# Editing a minibinder against a diguanylate cyclase

Our target was a diguanylate cyclase from Bacteroidota.

Target sequence: MKSEQYKEALGQIETLIEEETDLIAGLSNIAAILHNSFKFWWTGFYLVKSENERDVLVVGPFQGPVACNRIQNGKGICGTAWKTKGTIIVDNVHEVENHIACSEESKSEIVVPLISDNVVVGVLDVDSERFSCFNEVDQQYLEQISQLITKKLWS

Starting binder: GEPAYELTYRAVVRRVDDATNYTFSITRDDGTRYRGPRDRRPGAPDPLEHAVLVLESLLDAPVEEAREEPSDDDDVRVIVFRARRRRRRQ

Modelled complex:
Amino acid sequence: MKSEQYKEALGQIETLIEEETDLIAGLSNIAAILHNSFKFWWTGFYLVKSENERDVLVVGPFQGPVACNRIQNGKGICGTAWKTKGTIIVDNVHEVENHIACSEESKSEIVVPLISDNVVVGVLDVDSERFSCFNEVDQQYLEQISQLITKKLWS
Amino acid sequence: GEPAYELTYRAVVRRVDDATNYTFSITRDDGTRYRGPRDRRPGAPDPLEHAVLVLESLLDAPVEEAREEPSDDDDVRVIVFRARRRRRRQ
Repeated sequence: MKSEQYKEALGQIETLIEEETDLIAGLSNIAAILHNSFKFWWTGFYLVKSENERDVLVVGPFQGPVACNRIQNGKGICGTAWKTKGTIIVDNVHEVENHIACSEESKSEIVVPLISDNVVVGVLDVDSERFSCFNEVDQQYLEQISQLITKKLWS
Repeated sequence: GEPAYELTYRAVVRRVDDATNYTFSITRDDGTRYRGPRDRRPGAPDPLEHAVLVLESLLDAPVEEAREEPSDDDDVRVIVFRARRRRRRQ
């Protein structure tokens, strides 16, 4: 069952980052654990960075095909999750007008904001080659993982 | 120029516990779904306003018509609204 797979992955992630303090090391291995556990098409992070007095999402550690380097606030599904501060699940990315097609093979997507002290510091983005891949089980566990990430690596 | 075409959306907003927690899902009449946040943060807009903000962002277009449909569940609100998909200006 998918929830059992998530529980196993969560346990691996907890062990991995128990003593880890480096952001890139932590996020790189978390992306790998999730990507390999579920055979997702793309699993990775975008991080909020300040560039020229403007905030932008910049691609961080990921697994999968080449991605967009930068995403503006409110643009695409990642930018929407950032702007609205909540998880977005899209069953069919081809029906999203604001979609940024960084990967031509992506059909469905879940984006979970990484929130530290009520500020979005990044997003966890997961893409599938299948329509309707993500539901409340994914949301539940990926939100737990995002909270663990910000608790351990953003403070 | 001609408007593109209209799509109808159904937002189902469910209260999870007390008035401070809710989830919502947005379904297009062709079965496509968008799902919103699970929890409300301090200072967040009311659930309907939040669902509209999410939809307007995903569509890059304003929501034009909204009306609430009756619901058999006191913890659930159902809002039907429309948005237009626009073609690029030529």

Every structure and binding effect you'll meet here was predicted by computer, and none was measured in a laboratory.

## The third strand

We began with R35→L, in the binder's third strand. The arginine paired backbones with the target's I89, packed against it, formed a salt bridge with D91 and hydrogen-bonded to the F134 backbone.

With R35→L, the modelled complex seemed more tightly bound, and this became the parent sequence. Leucine packed against I89 and E136, while the binder's R33 kept its D91 bridge and took over the F134 bond. Perhaps one arginine was enough here.

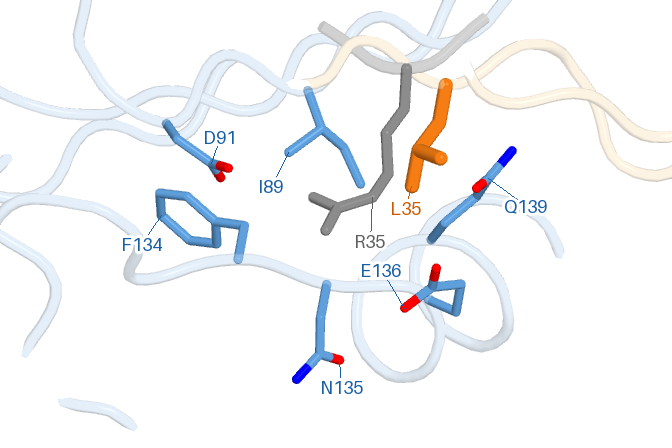
R35→L near the target's I89, D91, F134 and E136, with the old side chain gray, the new one orange and target residues blue. Dashes in these pictures mark polar contacts in a single prediction; the text goes by what most predictions agree on, which may be fewer bonds.

The next candidate combined R33→Y, P37→Y and S57→A. Besides those bonds, R33 touched the target's N135. Farther along the strand, P37 lay against G86, and in the binder's helix, S57 hydrogen-bonded to T80 and N98.

Given these edits, the model expected greatly diminished binding, so we kept the parent sequence. No reliable pose emerged, leaving no contacts to explain why.

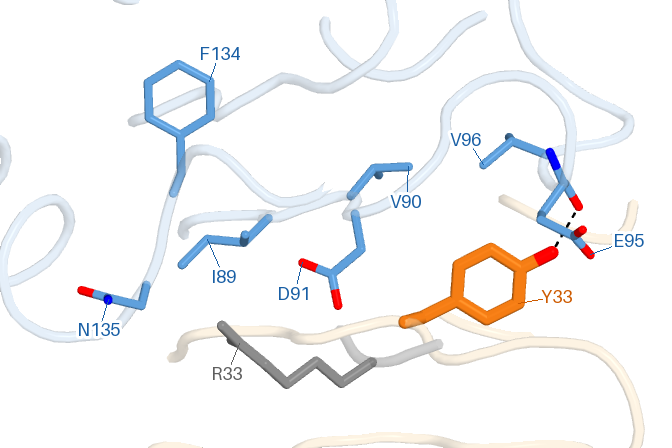
R33→Y near the target's D91, F134 and N135.

## The helix and its surroundings

Then came R41→V, L53→Q and L58→Y. Loop residue R41 touched the target's K85 and I115. In the helix, L53 grazed T84, while L58 nestled against T80, I88 and V96 and made backbone bonds with E97 and N98.

The change seemed to hurt predicted binding badly and was dropped. Again the model couldn't place the binder confidently. Tyrosine may have suited that largely hydrophobic patch poorly, but any of the edits could have been responsible.

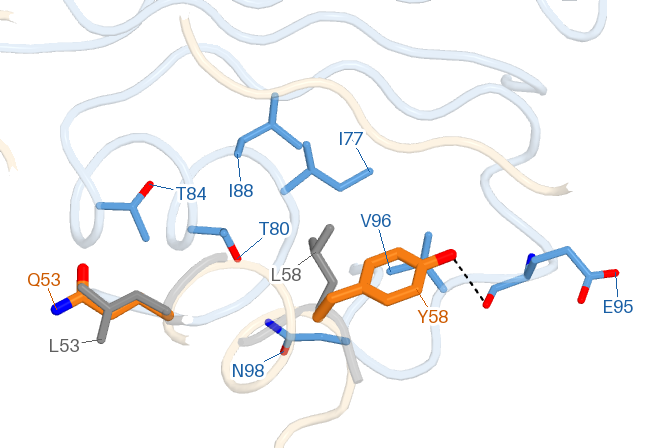
L58→Y and L53→Q near the target's T80, T84, I88 and V96.

Now consider R33→V, P37→S and S57→L. Remember that R33 bridged to the target's D91, P37 rested on G86, and S57 bonded to T80 and N98.

For this variant, the interface was predicted to bind better, and all three edits went forward. V33 made only glancing contacts, but L57 packed against T80 and K83 and kept the N98 backbone bond. S37 paired backbones with T87 and hydrogen-bonded to Q139 and E143, while the binder's L35 gained backbone pairing with I89. Serine has the backbone NH that proline lacks, so longer strand pairing plausibly helped, though no edit was isolated.

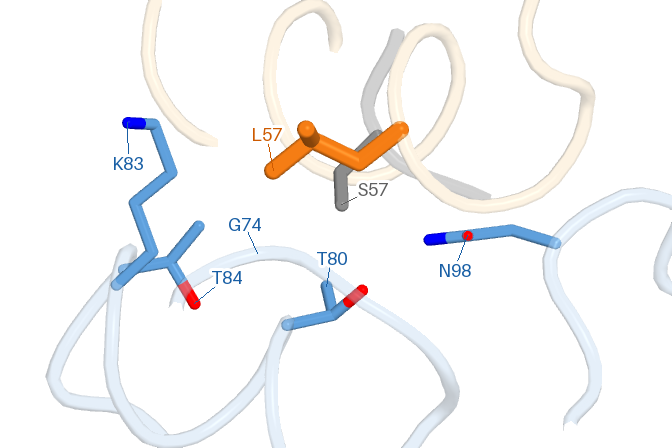
S57→L near the target's T80, K83 and N98.

Next were R41→T and D60→E, both in loops. R41 now only brushed the target's I115 and N118, and D60 brushed E97.

I'd call the pair roughly neutral for predicted binding, and the parent sequence stayed. T41 grazed N118, and E60 packed against E97 and N98. Any benefit from that packing may have been offset by putting like charges together.

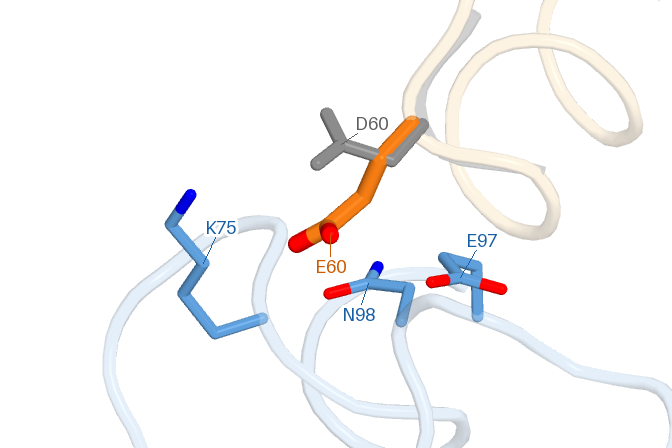
D60→E near the target's K75, E97 and N98.

Back in the helix, L59→Y replaced a leucine in faint contact with the target's E95 and E97.

With L59→Y, the modelled complex seemed more loosely bound, so leucine stayed. Tyrosine gained no contacts, and the binder's Y34 lost its V90 packing and its bond to the E95 backbone. The bulky ring may have disturbed that strand.

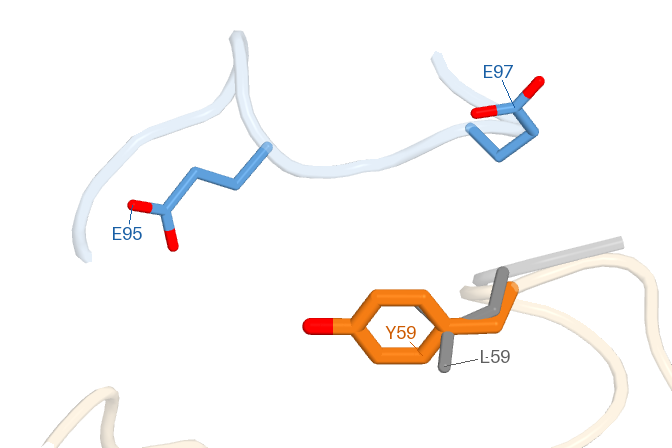
L59→Y near the target's E95 and E97.

## Along the paired strands

The following candidate was L35→R, reversing our first edit. Leucine was packing against the target's I89 and pairing backbones with it.

Given L35→R, the model expected improved binding, and arginine rejoined the parent sequence. It kept the I89 contacts, touched N135, bonded to the F134 backbone and bridged to both D91 and E136. Why would opposite edits both help? The background had changed: with the binder's R33 gone, R35 presumably had this acidic patch to itself.

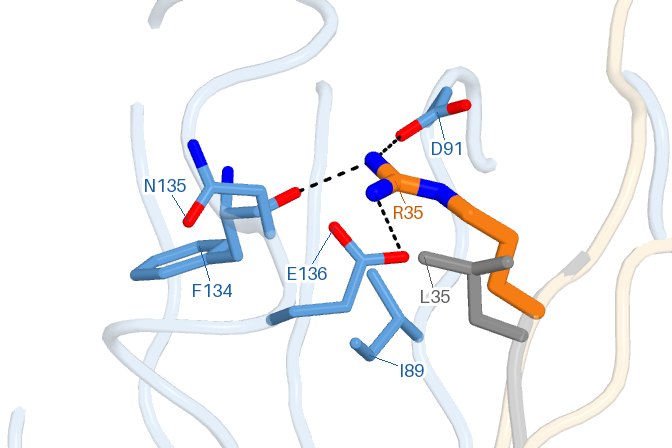
L35→R near the target's I89, D91, F134 and E136.

We then had T32→K, R35→L and R41→Q together. Strand residue T32 skimmed the target's D91, R35 made the network I just described, and R41 skimmed I115 and N118.

The change seemed to hurt predicted binding severely and was discarded. K32 and Q41 stayed peripheral, and L35 kept the I89 pairing but formed no salt bridges. Lysine didn't take over at D91, so leaving that patch without a charged partner probably contributed.

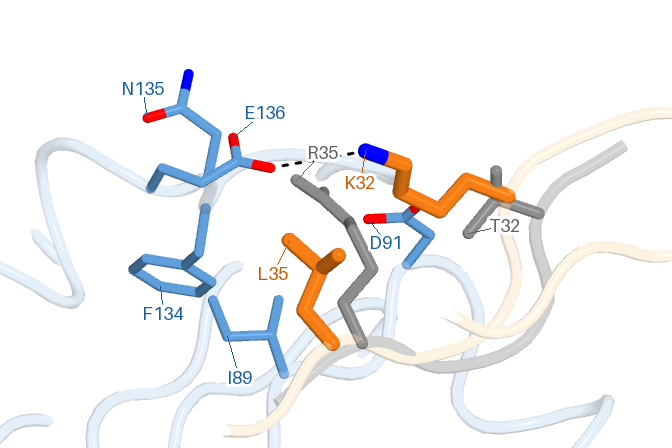
R35→L and T32→K near the target's I89, D91 and E136.

Another candidate paired S37→L with H50→Q. S37 made a backbone bond with the target's T87, touched Q139 and hydrogen-bonded to E143. H50, in the helix, packed against T84.

For this variant, the interface was predicted to bind far worse, and we kept neither edit. L37 touched Q139 and E143 but lost both bonds, and Q50 scarcely reached T84. Either loss could have mattered.

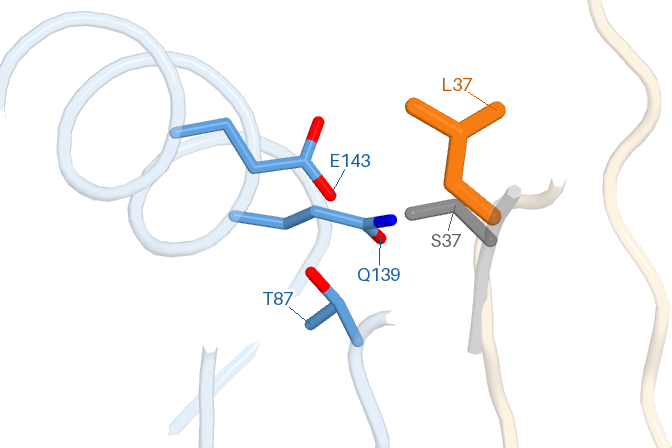
S37→L near the target's T87, Q139 and E143.

H50→Q returned alongside S37→Y and L58→F. S37 and H50 had the contacts you just heard, and L58 sat against the target's I77, T80 and V96.

I'd call this combination a heavy loser for predicted binding, and it was set aside. F58 added contacts with I88 and V90, Y37 kept the T87 pairing but lost the E143 bond, and Q50 again drew back from T84. Extra packing apparently couldn't compensate, although we can't assign the blame to one edit.

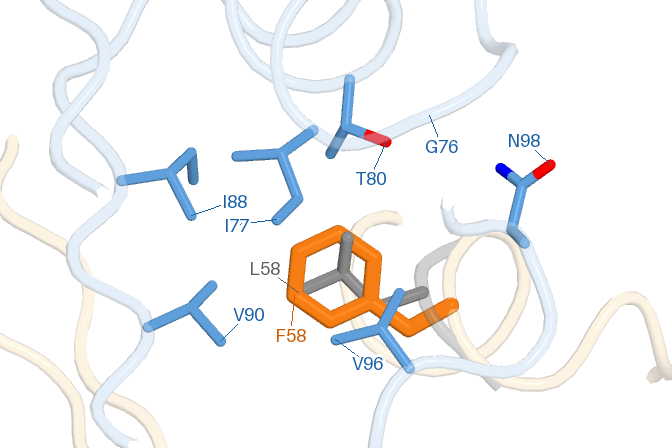
L58→F near the target's I77, T80, I88, V90 and V96.

Next, Y34→G and R35→F altered the middle of the strand. Y34 packed against the target's E95 and bonded to its backbone, while R35 held I89, D91, F134 and E136.

With both edits, the modelled complex seemed much more loosely bound, so the parent sequence stood. G34 paired backbones with D91, and F35 turned to V90 and V96, giving up the I89 pairing and salt bridges. The binder's S37 also lost E143. I suspect the strand had slipped out of alignment.

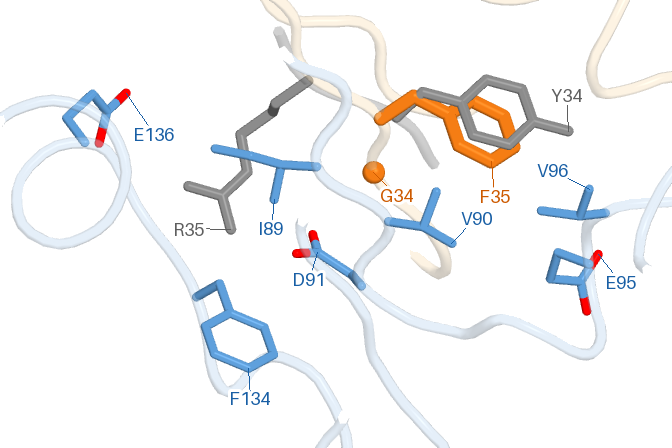
R35→F and Y34→G near the target's I89, V90, D91 and V96.

## The rim and the loops

Take T32→A with S71→T. T32 only grazed the target's D91, and S71 sat in a loop with no lasting target contact.

Given these edits, the model expected improved binding, and both entered the parent sequence. A32 packed against E95 as the binder's V33 let go of it, and H50 gained a bond to the target's T84 backbone. T71 still made no steady contact. The smaller alanine may have settled more easily, but the edits weren't separated.

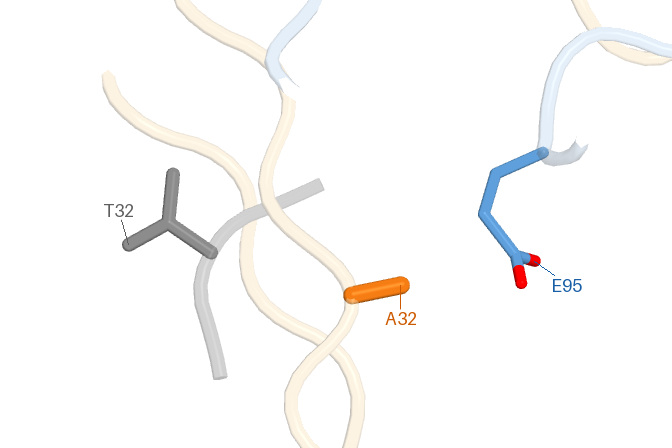
T32→A near the target's E95, with the old binder laid onto the new pose.

A44→E changed another loop residue with no consistent hold on the target.

The change seemed to hurt predicted binding, so alanine remained. Glutamate brushed the target's K85 and N118 without forming a salt bridge, and the binder's A32 lost its E95 contact. The contacts offer no clear reason beyond that.

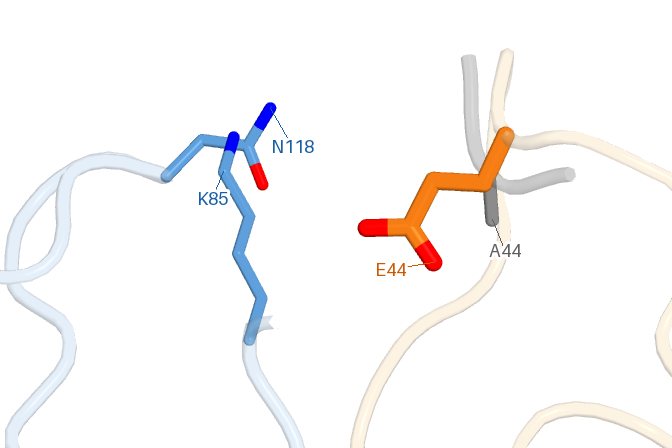
A44→E near the target's K85 and N118.

## Across the strand and helix

S37→P and L57→S restored two starting residues. S37 had been bonding to the target's T87 and E143, and L57 packing against T80 and K83.

For this variant, the interface was predicted to bind far worse, and it went no further. Proline lost both bonds. S57 regained hydrogen bonds to G74 and T80 but gave up K83, and the binder's L58 lost I77. This suggested that S37, L57 or both contributed to the earlier gain.

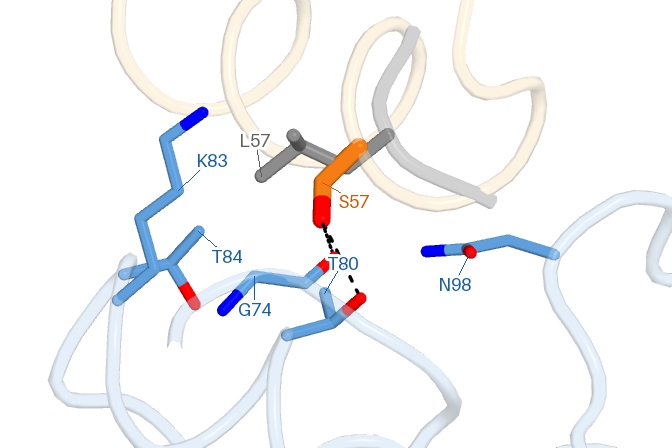
L57→S near the target's G74, T80, K83 and N98.

Then came V33→R, A44→E and D60→G. V33 lightly touched the target's D91, and neither loop residue had a steady partner.

I'd call this set a loser for predicted binding, and we left it behind. R33 recovered its backbone bond and salt bridge with D91, E44 grazed N118, and G60 stayed out of contact. A second arginine may have been redundant, but A44→E had already hurt by itself.

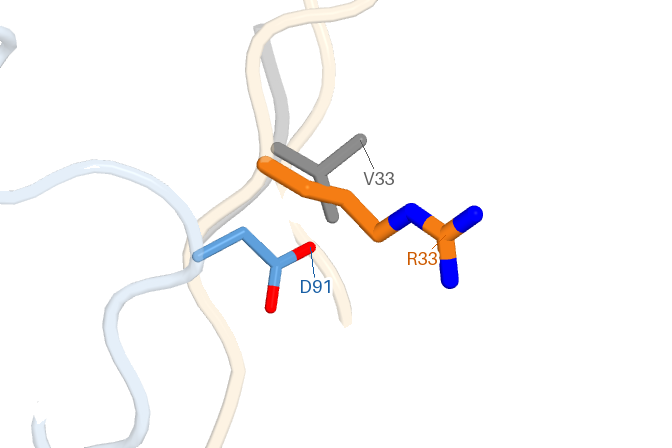
V33→R near the target's D91.

T20→G altered a loop residue with no stable target contact.

With T20→G, the modelled complex seemed more loosely bound, so threonine stayed. Glycine also made no contact. Elsewhere, the binder's Y34 gained packing against the target's V90, and H50 lost its T84 backbone bond. Added flexibility is a possible cause, but the contacts don't settle it.

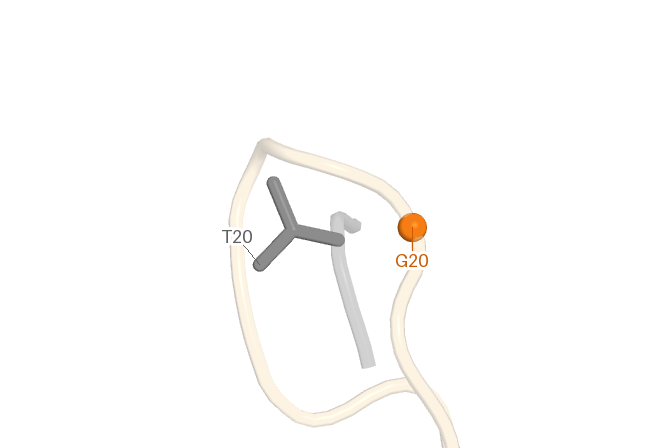
T20→G, with no target residue close enough to draw.

Y34→F removed the hydroxyl from a strand residue that packed against the target's E95 and bonded to its backbone.

Given Y34→F, the model expected essentially unaltered binding, and the parent sequence stayed. Phenylalanine lost the bond but packed against V90, E95 and V96. The ring's packing apparently made up for the missing hydroxyl.

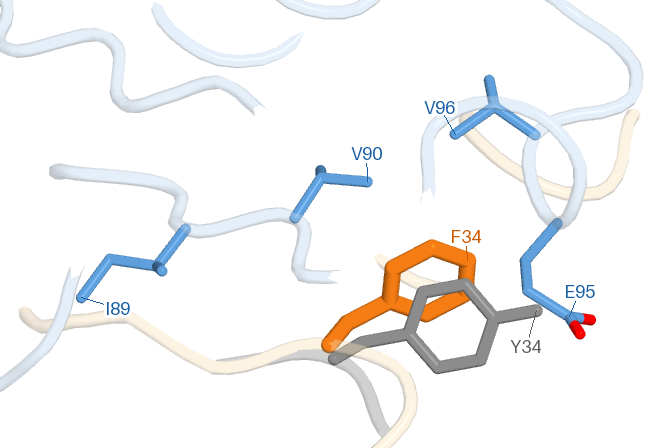
Y34→F near the target's V90, E95 and V96.

## What this target wants

The best design carried T32→A, R33→V, P37→S, S57→L and S71→T. It had a confidently modelled interface and far better predicted binding than the start.

Final binder: GEPAYELTYRAVVRRVDDATNYTFSITRDDGAVYRGSRDRRPGAPDPLEHAVLVLELLLDAPVEEAREEPTDDDDVRVIVFRARRRRRRQ

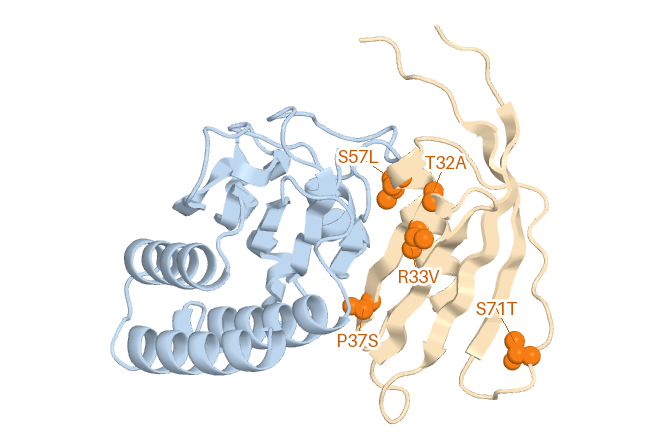
The whole final complex, with the target pale blue, the binder pale orange and side chains that differ from the start as orange spheres.

So what did the predictions favor? They favored a binder strand paired with the target's T87 and I89, with one arginine, here R35, serving D91 and the F134 backbone. At binder position 37 they favored a small polar residue able to bond to both T87 and E143. At 34, either tyrosine or phenylalanine served.

On the binder's helix, the favored design placed L57 against the target's T80 and K83, L58 against I77, T80 and V96, and H50, L53 and V54 against T84. Its R28 and R85 supplied positive charge to the target's E95, with R85 also reaching E97, though neither was edited.

The predictions disfavored tyrosine at binder position 59, glutamate at 44 and glycine at 20. Less certainly, because these came with other edits, they argued against proline or bulky residues at 37, aromatics at 58, glutamine at 50, and leaving the target's D91 without an arginine.